# Mutating a minibinder against a bacterial death domain-containing protein

Our target was a bacterial death domain-containing protein, or possibly a single domain of it. The site lay mostly on helices, where leucines, valines and glycines sat alongside asparagines and many charged side chains.

The target sequence: MPADLISKKTRLELREYFVGTSLREIKSEFDAADIEADLNYEPAVGGQRRTLIEQYYHTIDWAKWSDIRKFVTVYESVLNTVEDSEQQGQEWAAKTFRSLKKWIERDGFAFQGGRLTVSATNHGLEQITDAVRELDLPELHRQIRRMQAAVESDPALAIGTAKELVESTCKTILEARQLHYVEDADIGQLVKETRKALGLIPESVPNAAKGSESIRRLLSNLGNVAQGLGELRNLYGTGHGKGGGVRGLGPRHARLAVGAAATLATFLLETHLERSI

We began with a minibinder of 92 residues and three helices: MLDAFDDFYYTIFPNVRSFFKDEEDEEFFEKVARQLFKYDIKIQAAEAKYKKGEIDEEEFEEEEDEIRKKVLKKLIKIYMGDDDDDDDDDFD

Predicted complex (target, then binder):
């Protein structure tokens, strides 16, 4: 099951902002974002405005980016409105703006220049670091530090370390579950065996984990990214130039590899923790 | 079609954009994501056959492996800067 892309706390903060507005304003914002309300849904809240907001929220699939894009449009509009009110000297607006901005930023977004976009920080590396610390995995911690240090300055090292992180994560999980793996298996093979061990198999198979389809797609695609970059690194190594138009390994490749590896490793470790049977 | 790709892109890479530095990075990651999306569509088709009982688990895994080999070749070309981002006739 993919995690919700917008936390419940963020949803609550936005809802409470709208309680200070009108039913008409609420409808205007959500309708403009092409979000419909389920007027038959009866949420366990008091008040017409809270009820209407929860009826809009009920139609949102919080794990689906197309729905989240629409929700983010509403949130962005509200952030701009509250920021404008703060700049006009309305005292309530400063606290409200800080709170709304804080919670959406903790969800992985950034508000800059009136636009709310996916954050451009090292958010993925922070998540994997937290998971590794919780599990007391010092080898993975060292790999994360090495990867972070190398992304911009030594792309080949960063890519190699990202590959190692994925491999070590898979092996850690398989060993913790007392399962065998092929000693020289590539990332694709290790990820495949690890996802099977975690119950991330076709839903028609007995004991398949809930939401396995989306999760398998995520893991497979990130594994392919990491495998292809590992193969490219092996072909070019460090410092091998080519003729005109050559695009050897650069920080862009390292950023892709590190992002893919951090996302993949985080997801695998968090799934492992959740399914500690 | 555009909404389907957007769903795929941000579902698969919710935090990868935190590593992007500029528009060229975004274009590069988007090329990668589009190849992954084509692969994902073919995997979903194979999985549907498996769910219907038209193929067994072994046949599904073989089909998956063949599709994976093709997408890896395309990804390596993108990584090397060999711009081959036309429609992907190799998957049809």
């Amino acid at each position: 099951m993919p995690a919700d892309l917008i936390s419940k706390k963020t949803r609550l903060e936005l809802r409470e902002y709208f309680v200070g507005t009108s039913l008409r304003e609420i409808k205007s914002e959500f309708d403009a974002a092409d979000i419909e309300a389920d007027l038959n849904y009866e949420p366990a809240v008091g008040g017409q405005r809270r009820t209407l907001i929860e009826q809009y929220y009920h139609t949102i699939d919080w794990a689906k980016w197309s729905d989240i894009r629409k929700f983010v449009t509403v949130y962005e509009s509200v952030l701009n409105t509250v920021e404008d009110s703060e700049q006009q000297g309305q005292e309530w607006a400063a606290k409200t703006f800080r709170s709304l901005k804080k919670w959406i930023e903790r969800d992985g977004f950034a508000f800059q220049g009136g636009r709310l976009t996916v954050s451009a920080t090292n958010h993925g590396l922070e998540q994997i670091t937290d998971a590794v610390r919780e599990l007391d995995l010092p080898e993975l911690h060292r790999q994360i530090r090495r990867m972070q240090a190398a992304v911009e300055s030594d792309p080949a090292l960063a890519i190699g370390t990202a590959k190692e992180l994925v491999e070590s994560t898979c092996k850690t999980i398989l060993e913790a579950r007392q399962l065998h793996y092929v000693e020289d298996a590539d990332i694709g093979q290790l990820v495949k065996e690890t996802r099977k061990a975690l119950g991330l198999i076709p839903e028609s198979v007995p004991n398949a984990a809930k939401g396995s389809e989306s999760i398998r797609r995520l893991l497979s695609n990130l594994g392919n990214v990491a495998q292809g970059l590992g193969e490219l690194r092996n072909l070019y190594g460090t410092g091998h130039g080519k003729g005109g138009g050559v695009r050897g390994l650069g920080p862009r490749h390292a950023r892709l590899a590190v992002g893919a590896a951090a996302t993949l490793a985080t997801f695998l470790l968090e799934t492992h923790l959740e399914r500690s049977i | 079609m555009l909404d389907a790709f957007d769903d795929f892109y941000y579902t698969i890479f919710p935090n990868v954009r935190s590593f992007f530095k500029d528009e060229e990075d975004e274009e590069f990651f988007e090329k990668v994501a589009r190849q992954l999306f084509k692969y994902d569509i073919k995997i979903q088709a194979a999985e549907a056959k498996y769910k219907k009982g038209e193929i067994d688990e072994e046949e599904f895994e073989e089909e998956e492996d063949e599709i994976r080999k093709k997408v890896l070749k395309k990804l390596i070309k993108i990584y090397m800067g060999d711009d081959d981002d036309d429609d992907d006739d190799d998957f049809d």

Every structure and outcome here was predicted by computation, and none was measured in an assay. At each step, a script mutated the parent sequence, meaning the best design up to that point.

## Step 1: Pro14Ser, Glu24Tyr and Phe29Asn

Let's begin with the binder's first two helices. Pro14 rested on target Trp65, Glu24 formed a salt bridge with target Arg252, and Phe29 lay against target Arg255 and Leu256.

The triple mutant scored far below the parent sequence. It had no reliable pose, so we could only infer that removing nonpolar packing and a charge pair together was costly.

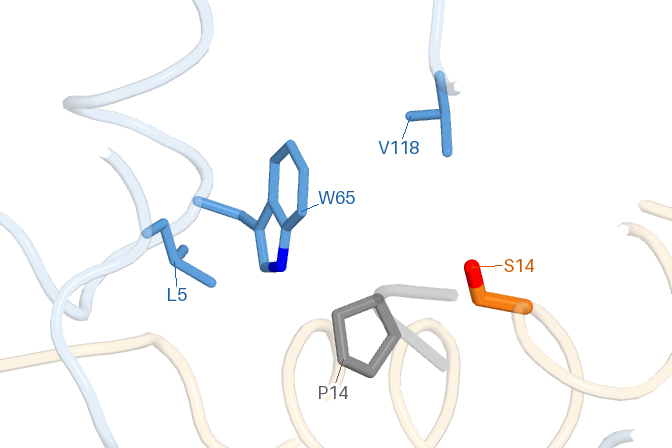
Pro14Ser is overlaid on the earlier pose near target Trp65 and Val118, with the old side chain gray, the new one orange and target residues blue. The close-ups each come from a single predicted structure, whose polar contacts are dashed; a bond that most other predictions lack is treated as absent in the text.

## Step 2: Arg17Asn, Leu75Asn and Tyr79His

Binder Arg17, in helix 1, grazed target Val118. In helix 3, Leu75 met target Asn224, while Tyr79 packed against target Gly228, Leu229 and Leu232 and hydrogen-bonded to Val225 and His253.

The predicted loss was large, and the binder could not be placed with confidence. Losing the well-connected tyrosine was a plausible cause, though this step did not isolate it.

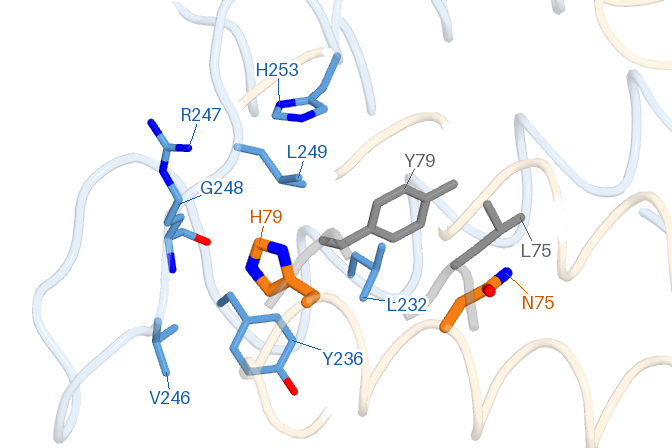
Tyr79His and Leu75Asn are shown with target residues including Leu232, Tyr236 and His253.

## Step 3: Leu36Gln, Glu61Arg and Ile76Leu

Binder Leu36, in helix 2, touched target Asn221 and Val225. In helix 3, Glu61 paired with target Lys192 and Lys196, and Ile76 met target Gly228 and Glu231.

The calculation strongly disfavored this combination and gave no dependable pose. An arginine facing lysines, or a polar amide replacing leucine, might have been responsible.

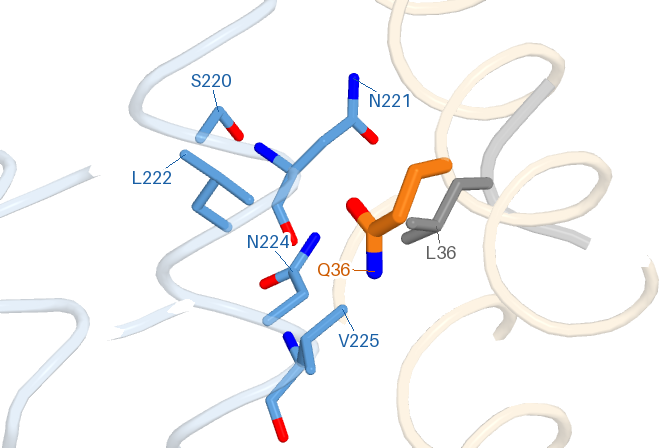
Leu36Gln is overlaid on the earlier pose beside target Asn221 and Val225.

## Step 4: Asp40Glu

Next came binder Asp40, in helix 2, which lay against target Arg217 and formed a salt bridge with it.

Predicted affinity rose, and Asp40Glu entered the parent sequence. The glutamate still touched target Arg217, but now made a salt bridge to Arg216 and a hydrogen bond to Asn221. Its extra methylene probably let the same charge reach new partners.

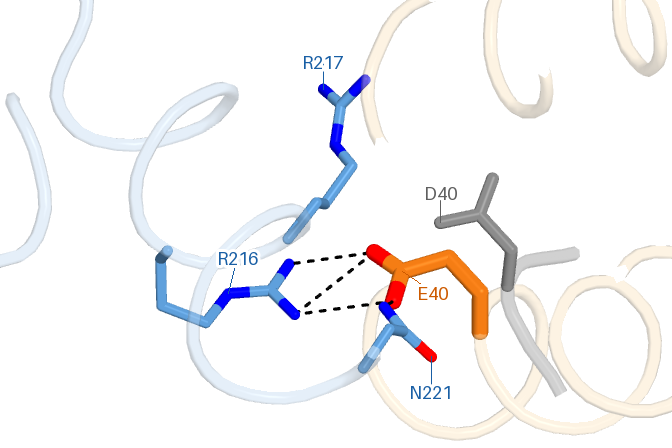
Asp40Glu is shown with target Arg216, Arg217 and Asn221.

## Step 5: Leu72Gly

Binder Leu72, in helix 3, leaned on target Asn224 and Gln227.

With glycine there, the design scored below the parent sequence. The position kept no steady contact, and binder Ile76 lost target Gly228. Glycine offered no side chain for packing and may also have loosened the helix.

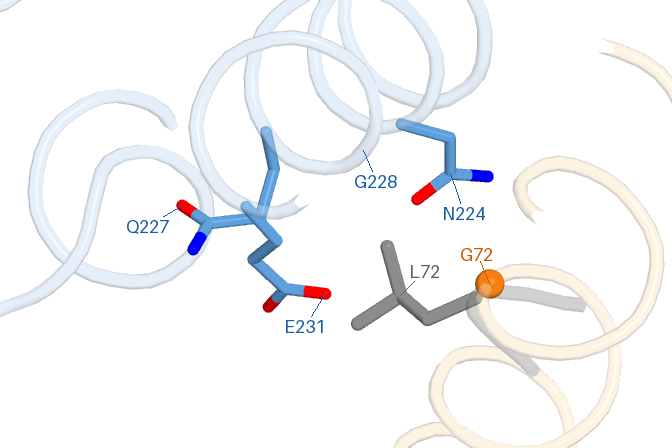
Leu72Gly appears beside target Asn224, Gln227, Gly228 and Glu231.

## Step 6: Met80Ile

Near the end of helix 3, binder Met80 sat against target Leu232.

This mutation brought a predicted loss. Isoleucine still reached that leucine, but binder Ile76 lost target Gly228 and Glu231. Perhaps the branched side chain fitted less easily than flexible methionine.

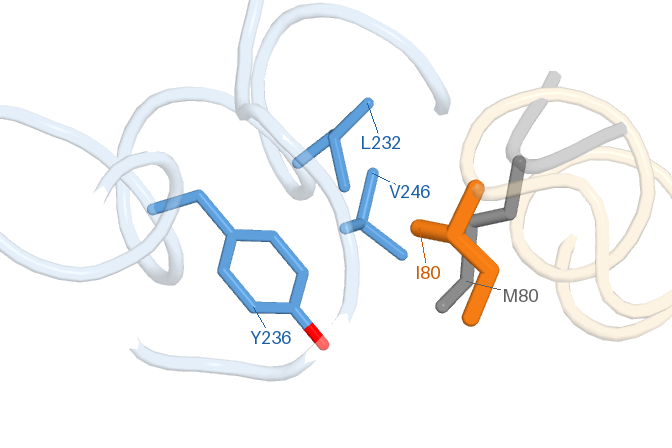
Met80Ile appears with target Leu232, Tyr236 and Val246.

## Step 7: Ser18Asn, Gln44Asn and Glu61Ser

Here each binder helix received a mutation. Ser18 skimmed the target around His123, Gln44 brushed target Arg217, and Glu61 paired with target Lys196.

Predicted affinity fell. Asn18 packed against target His123, while Asn44 and Ser61 made no lasting contact. The missing salt bridge was a reasonable suspect, although the three effects could not be separated.

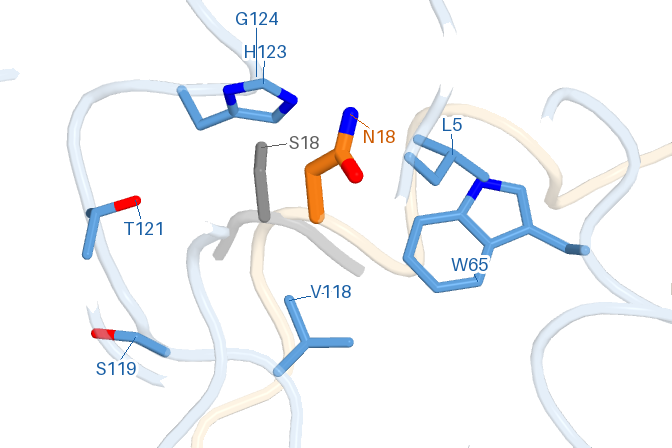
Ser18Asn is shown near target Ser119, Thr121, His123 and Gly124.

## Step 8: Val71Arg

Binder Val71, in helix 3, made only glancing contact with target Asn224.

The arginine variant scored far below the parent sequence. It hydrogen-bonded to that asparagine, but the pose moved, and binder Glu40 lost its links to target Arg216 and Asn221. Accommodating the long, charged side chain apparently cost more than the new bond supplied.

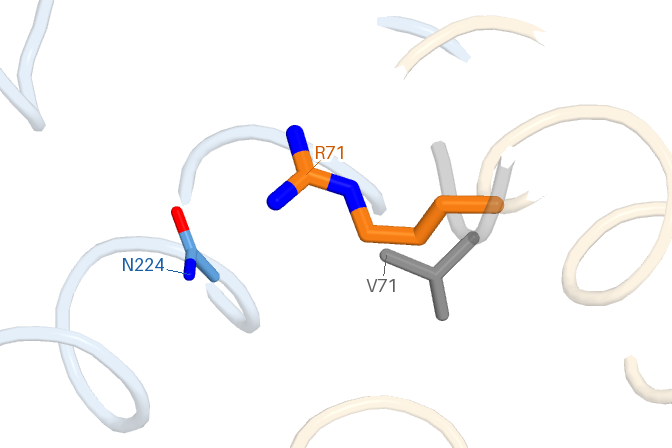
Val71Arg is shown beside target Asn224.

## Step 9: Lys21Asp

In the loop after helix 1, binder Lys21 lay along target Arg255.

Reversing the charge produced a large predicted loss. Asp21 did form a salt bridge with that arginine, yet binder Val16 lost target Gly259 and binder Phe19 lost target Val258. The new pairing may have drawn the neighboring helix out of position.

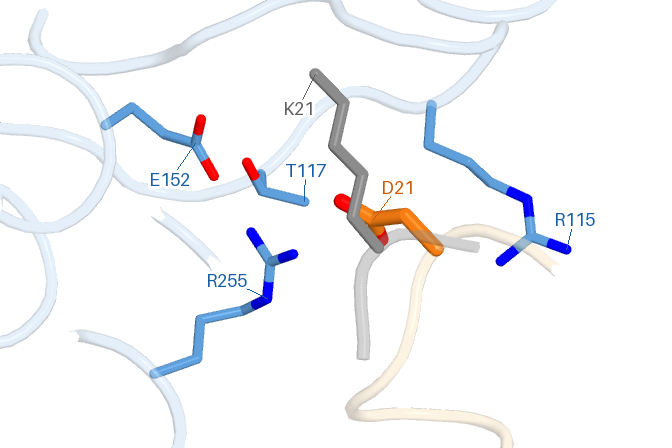
Lys21Asp is shown near target Arg255, with the old binder laid onto the new pose.

## Step 10: Phe19Ile

Binder Phe19, in helix 1, spanned target Gly124, Leu125, Val258, Gly259 and Ala262.

Predicted affinity fell sharply. Isoleucine engaged only target Arg255, through packing and a backbone hydrogen bond. Being hydrophobic was seemingly not enough, and this patch probably needed the breadth of the ring.

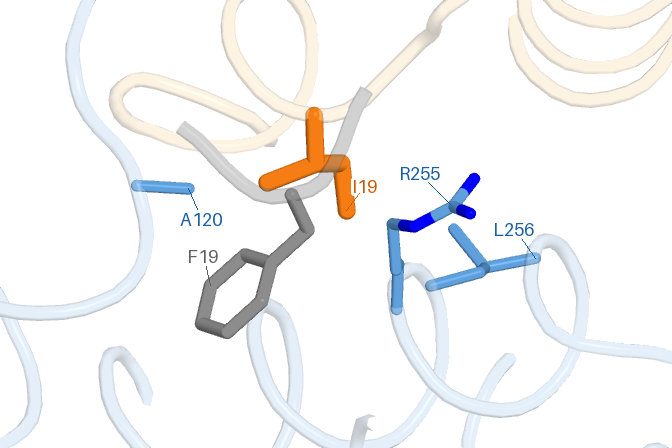
Phe19Ile appears with target Ala120, Arg255 and Leu256, with the old binder overlaid on the new pose.

## Step 11: Ile12Tyr

Earlier in helix 1, binder Ile12 lightly touched target Arg217, Leu218, Asn221 and Leu222.

Tyrosine was disfavored by the calculation. It packed against target Ser214 and hydrogen-bonded to it, but binder Glu40 lost its bond to target Asn221. The larger ring may have disturbed its neighbors.

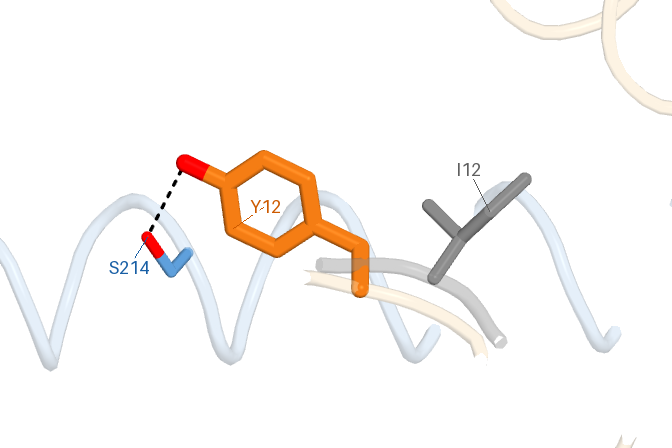
Ile12Tyr appears beside target Ser214, with the old binder laid onto the new pose.

## Step 12: Phe8Leu, Phe19Ala and Tyr79Gln

Now three binder aromatics changed together. Phe8, in helix 1, touched target Asn221, Phe19 covered the patch around target Gly259, and Tyr79 lay among target Val225, Leu229, Leu232 and His253.

The result scored far below the parent sequence, with no trustworthy pose. Removing so much aromatic surface likely undermined the packing.

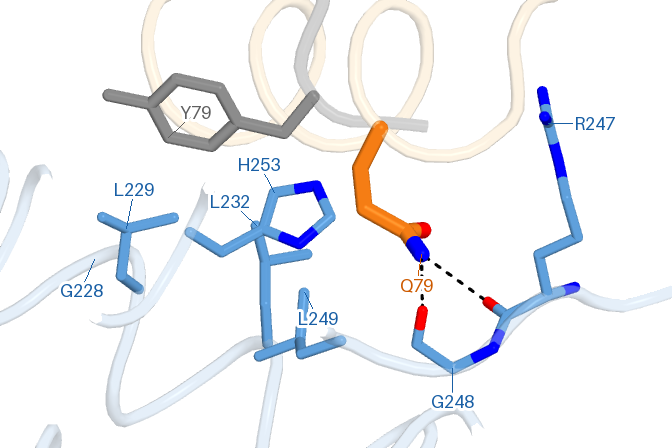
Tyr79Gln is shown with target Gly228, Leu229, Leu232 and His253.

## Step 13: Arg68Phe

Binder Arg68, in helix 3, formed a salt bridge with target Asp186 and rested on target Asn224.

The calculation strongly disfavored phenylalanine. The ring met target Asn224 and Gln227, but the salt bridge vanished and the binder shifted. That charge pair had probably helped to position the helix.

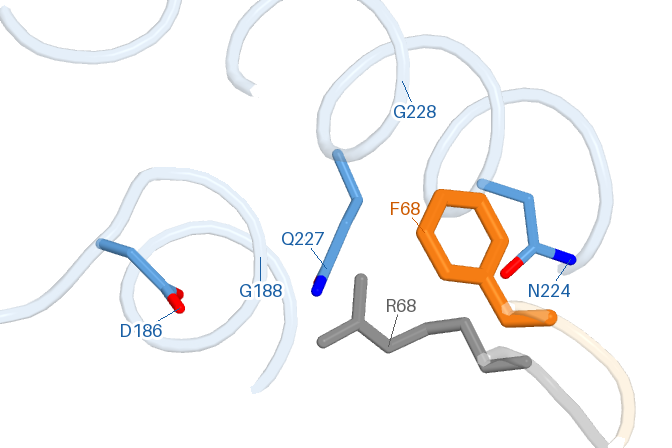
Arg68Phe is shown with target Asp186, Asn224 and Gln227.

## Step 14: Val16Leu, Gln44Met and Glu61Asp

Again each binder helix received a mutation. Val16 touched target Gly259, Gln44 grazed target Arg217, and Glu61 paired with target Lys196.

The predicted gain was large, and all three joined Asp40Glu in the parent sequence. Leu16 reached target Leu222 as well as Gly259, Met44 made no steady contact, and Asp61 kept the salt bridge. Binder Glu57 also paired with target Lys196, and binder Glu47 no longer sat close to the like-charged target Glu213. Fuller hydrophobic packing by leucine was an attractive explanation, but no variant tested it alone.

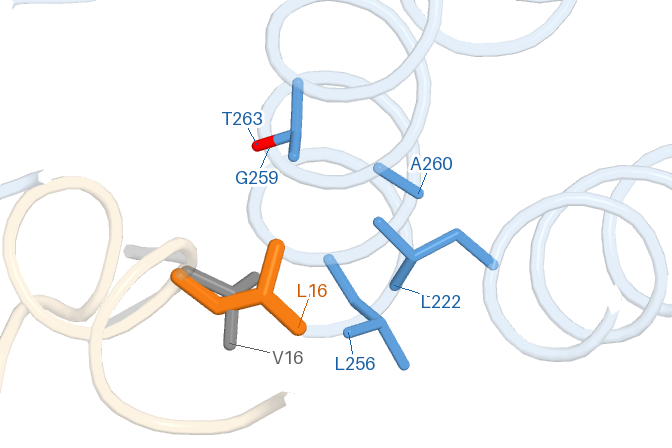
Val16Leu is shown among target Leu222, Leu256, Gly259 and Thr263.

## Step 15: Tyr79Phe

This mutation removed just the hydroxyl of binder Tyr79, which hydrogen-bonded to the backbone of target Val225 while the ring packed around target Leu229.

Predicted affinity dropped steeply. Phenylalanine kept most of the packing and the backbone bond to target His253, but lost the bond to Val225. That suggested the hydroxyl was an important anchor in otherwise largely nonpolar surroundings.

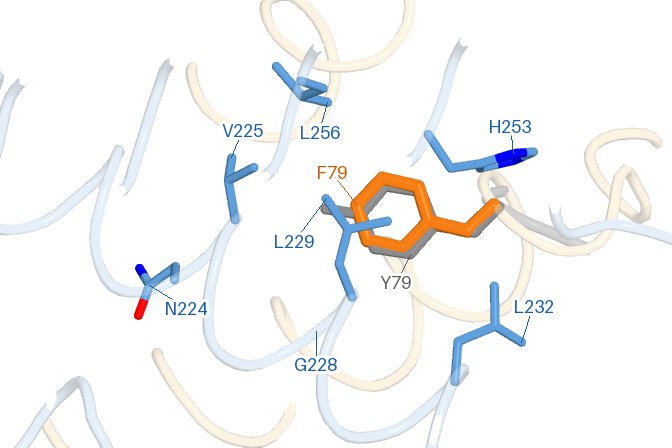
Tyr79Phe appears with target Val225, Leu229, Leu232 and His253.

## Step 16: Val71Ala

In the current parent sequence, binder Val71 had no steady contact with the target.

Alanine gave a large predicted loss. It just brushed target Asn224, and the pose moved. Direct contacts did not explain this, but since both a larger and a smaller residue shifted the pose, valine may have supported the binder's own shape.

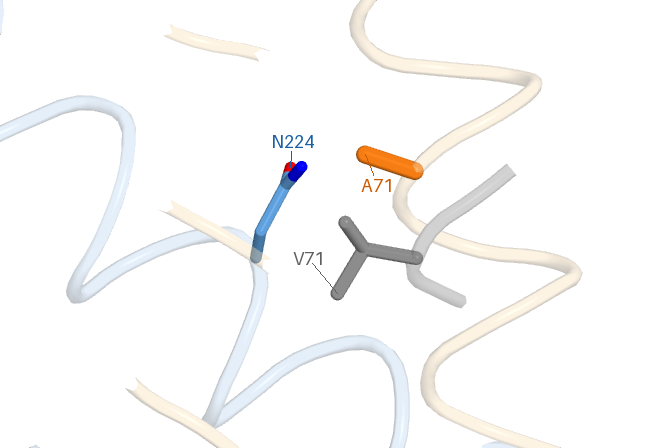
Val71Ala is shown beside target Asn224.

## Step 17: Lys51Asp

Binder Lys51, in helix 2, formed a salt bridge with target Glu213.

The variant scored far below the parent sequence. Asp51 found no lasting partner, and binder Glu40 and Glu47 now lay near target Glu213. The lysine had probably offset repulsion among these acids.

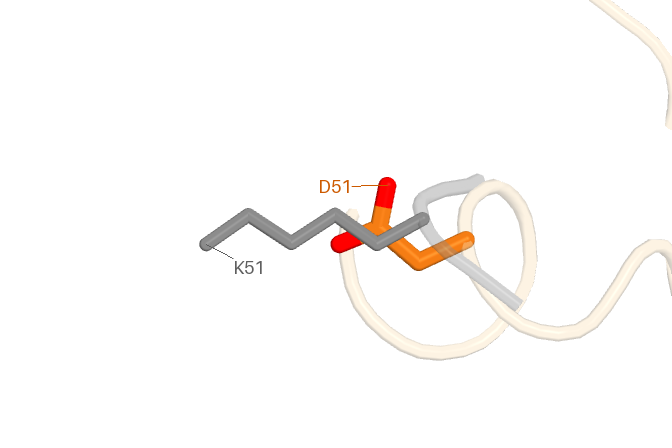
Lys51Asp is shown with the old binder laid onto the new pose and no target residue near enough to draw.

## The resulting design

The best design came from step 14 and carried Val16Leu, Asp40Glu, Gln44Met and Glu61Asp. It scored far above the start, with a confidently predicted interface.

Its sequence: MLDAFDDFYYTIFPNLRSFFKDEEDEEFFEKVARQLFKYEIKIMAAEAKYKKGEIDEEEFDEEEDEIRKKVLKKLIKIYMGDDDDDDDDDFD

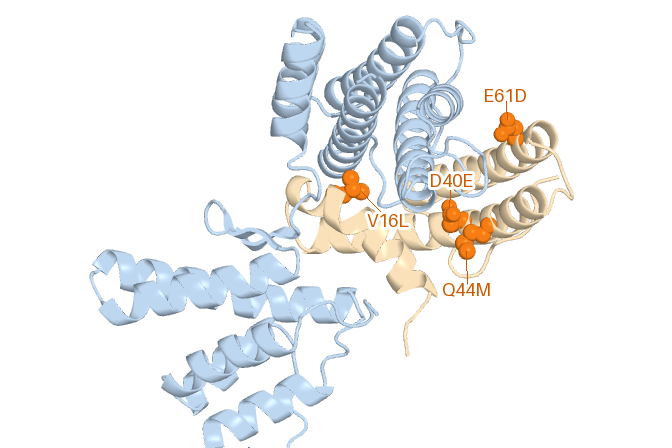
The whole final complex shows the target in pale blue and the binder in pale orange, with side chains that differ from the start as orange spheres.

## What this target wants from a binder

So what should we take home? The predictions favored nonpolar packing along the target's helices: a broad ring at binder position 19, leucine at 72, and methionine over isoleucine at 80. At 79 they favored tyrosine, with its hydroxyl reaching the backbone of target Val225. Binder Leu16 extended this packing, though it was favored only as part of a trio. Binder Phe28, Phe29, Leu36 and Leu75 also lined the interface but were never tested alone.

Around that surface, the predictions favored complementary charges. Binder Glu40 reached target Arg216 and Arg217, binder Lys51 met target Glu213, and binder Arg68 met target Asp186. An acid at binder position 61, facing target Lys196, also appeared useful, though it was only ever changed alongside other residues.

The calculations argued against trimming the aromatic anchors, removing those charge pairs, placing tyrosine at binder position 12 or aspartate at 21, and replacing binder Val71, however little it touched the target. A new hydrogen bond or salt bridge repeatedly came with a predicted loss when contacts elsewhere gave way, so each mutation had to be judged across the whole interface.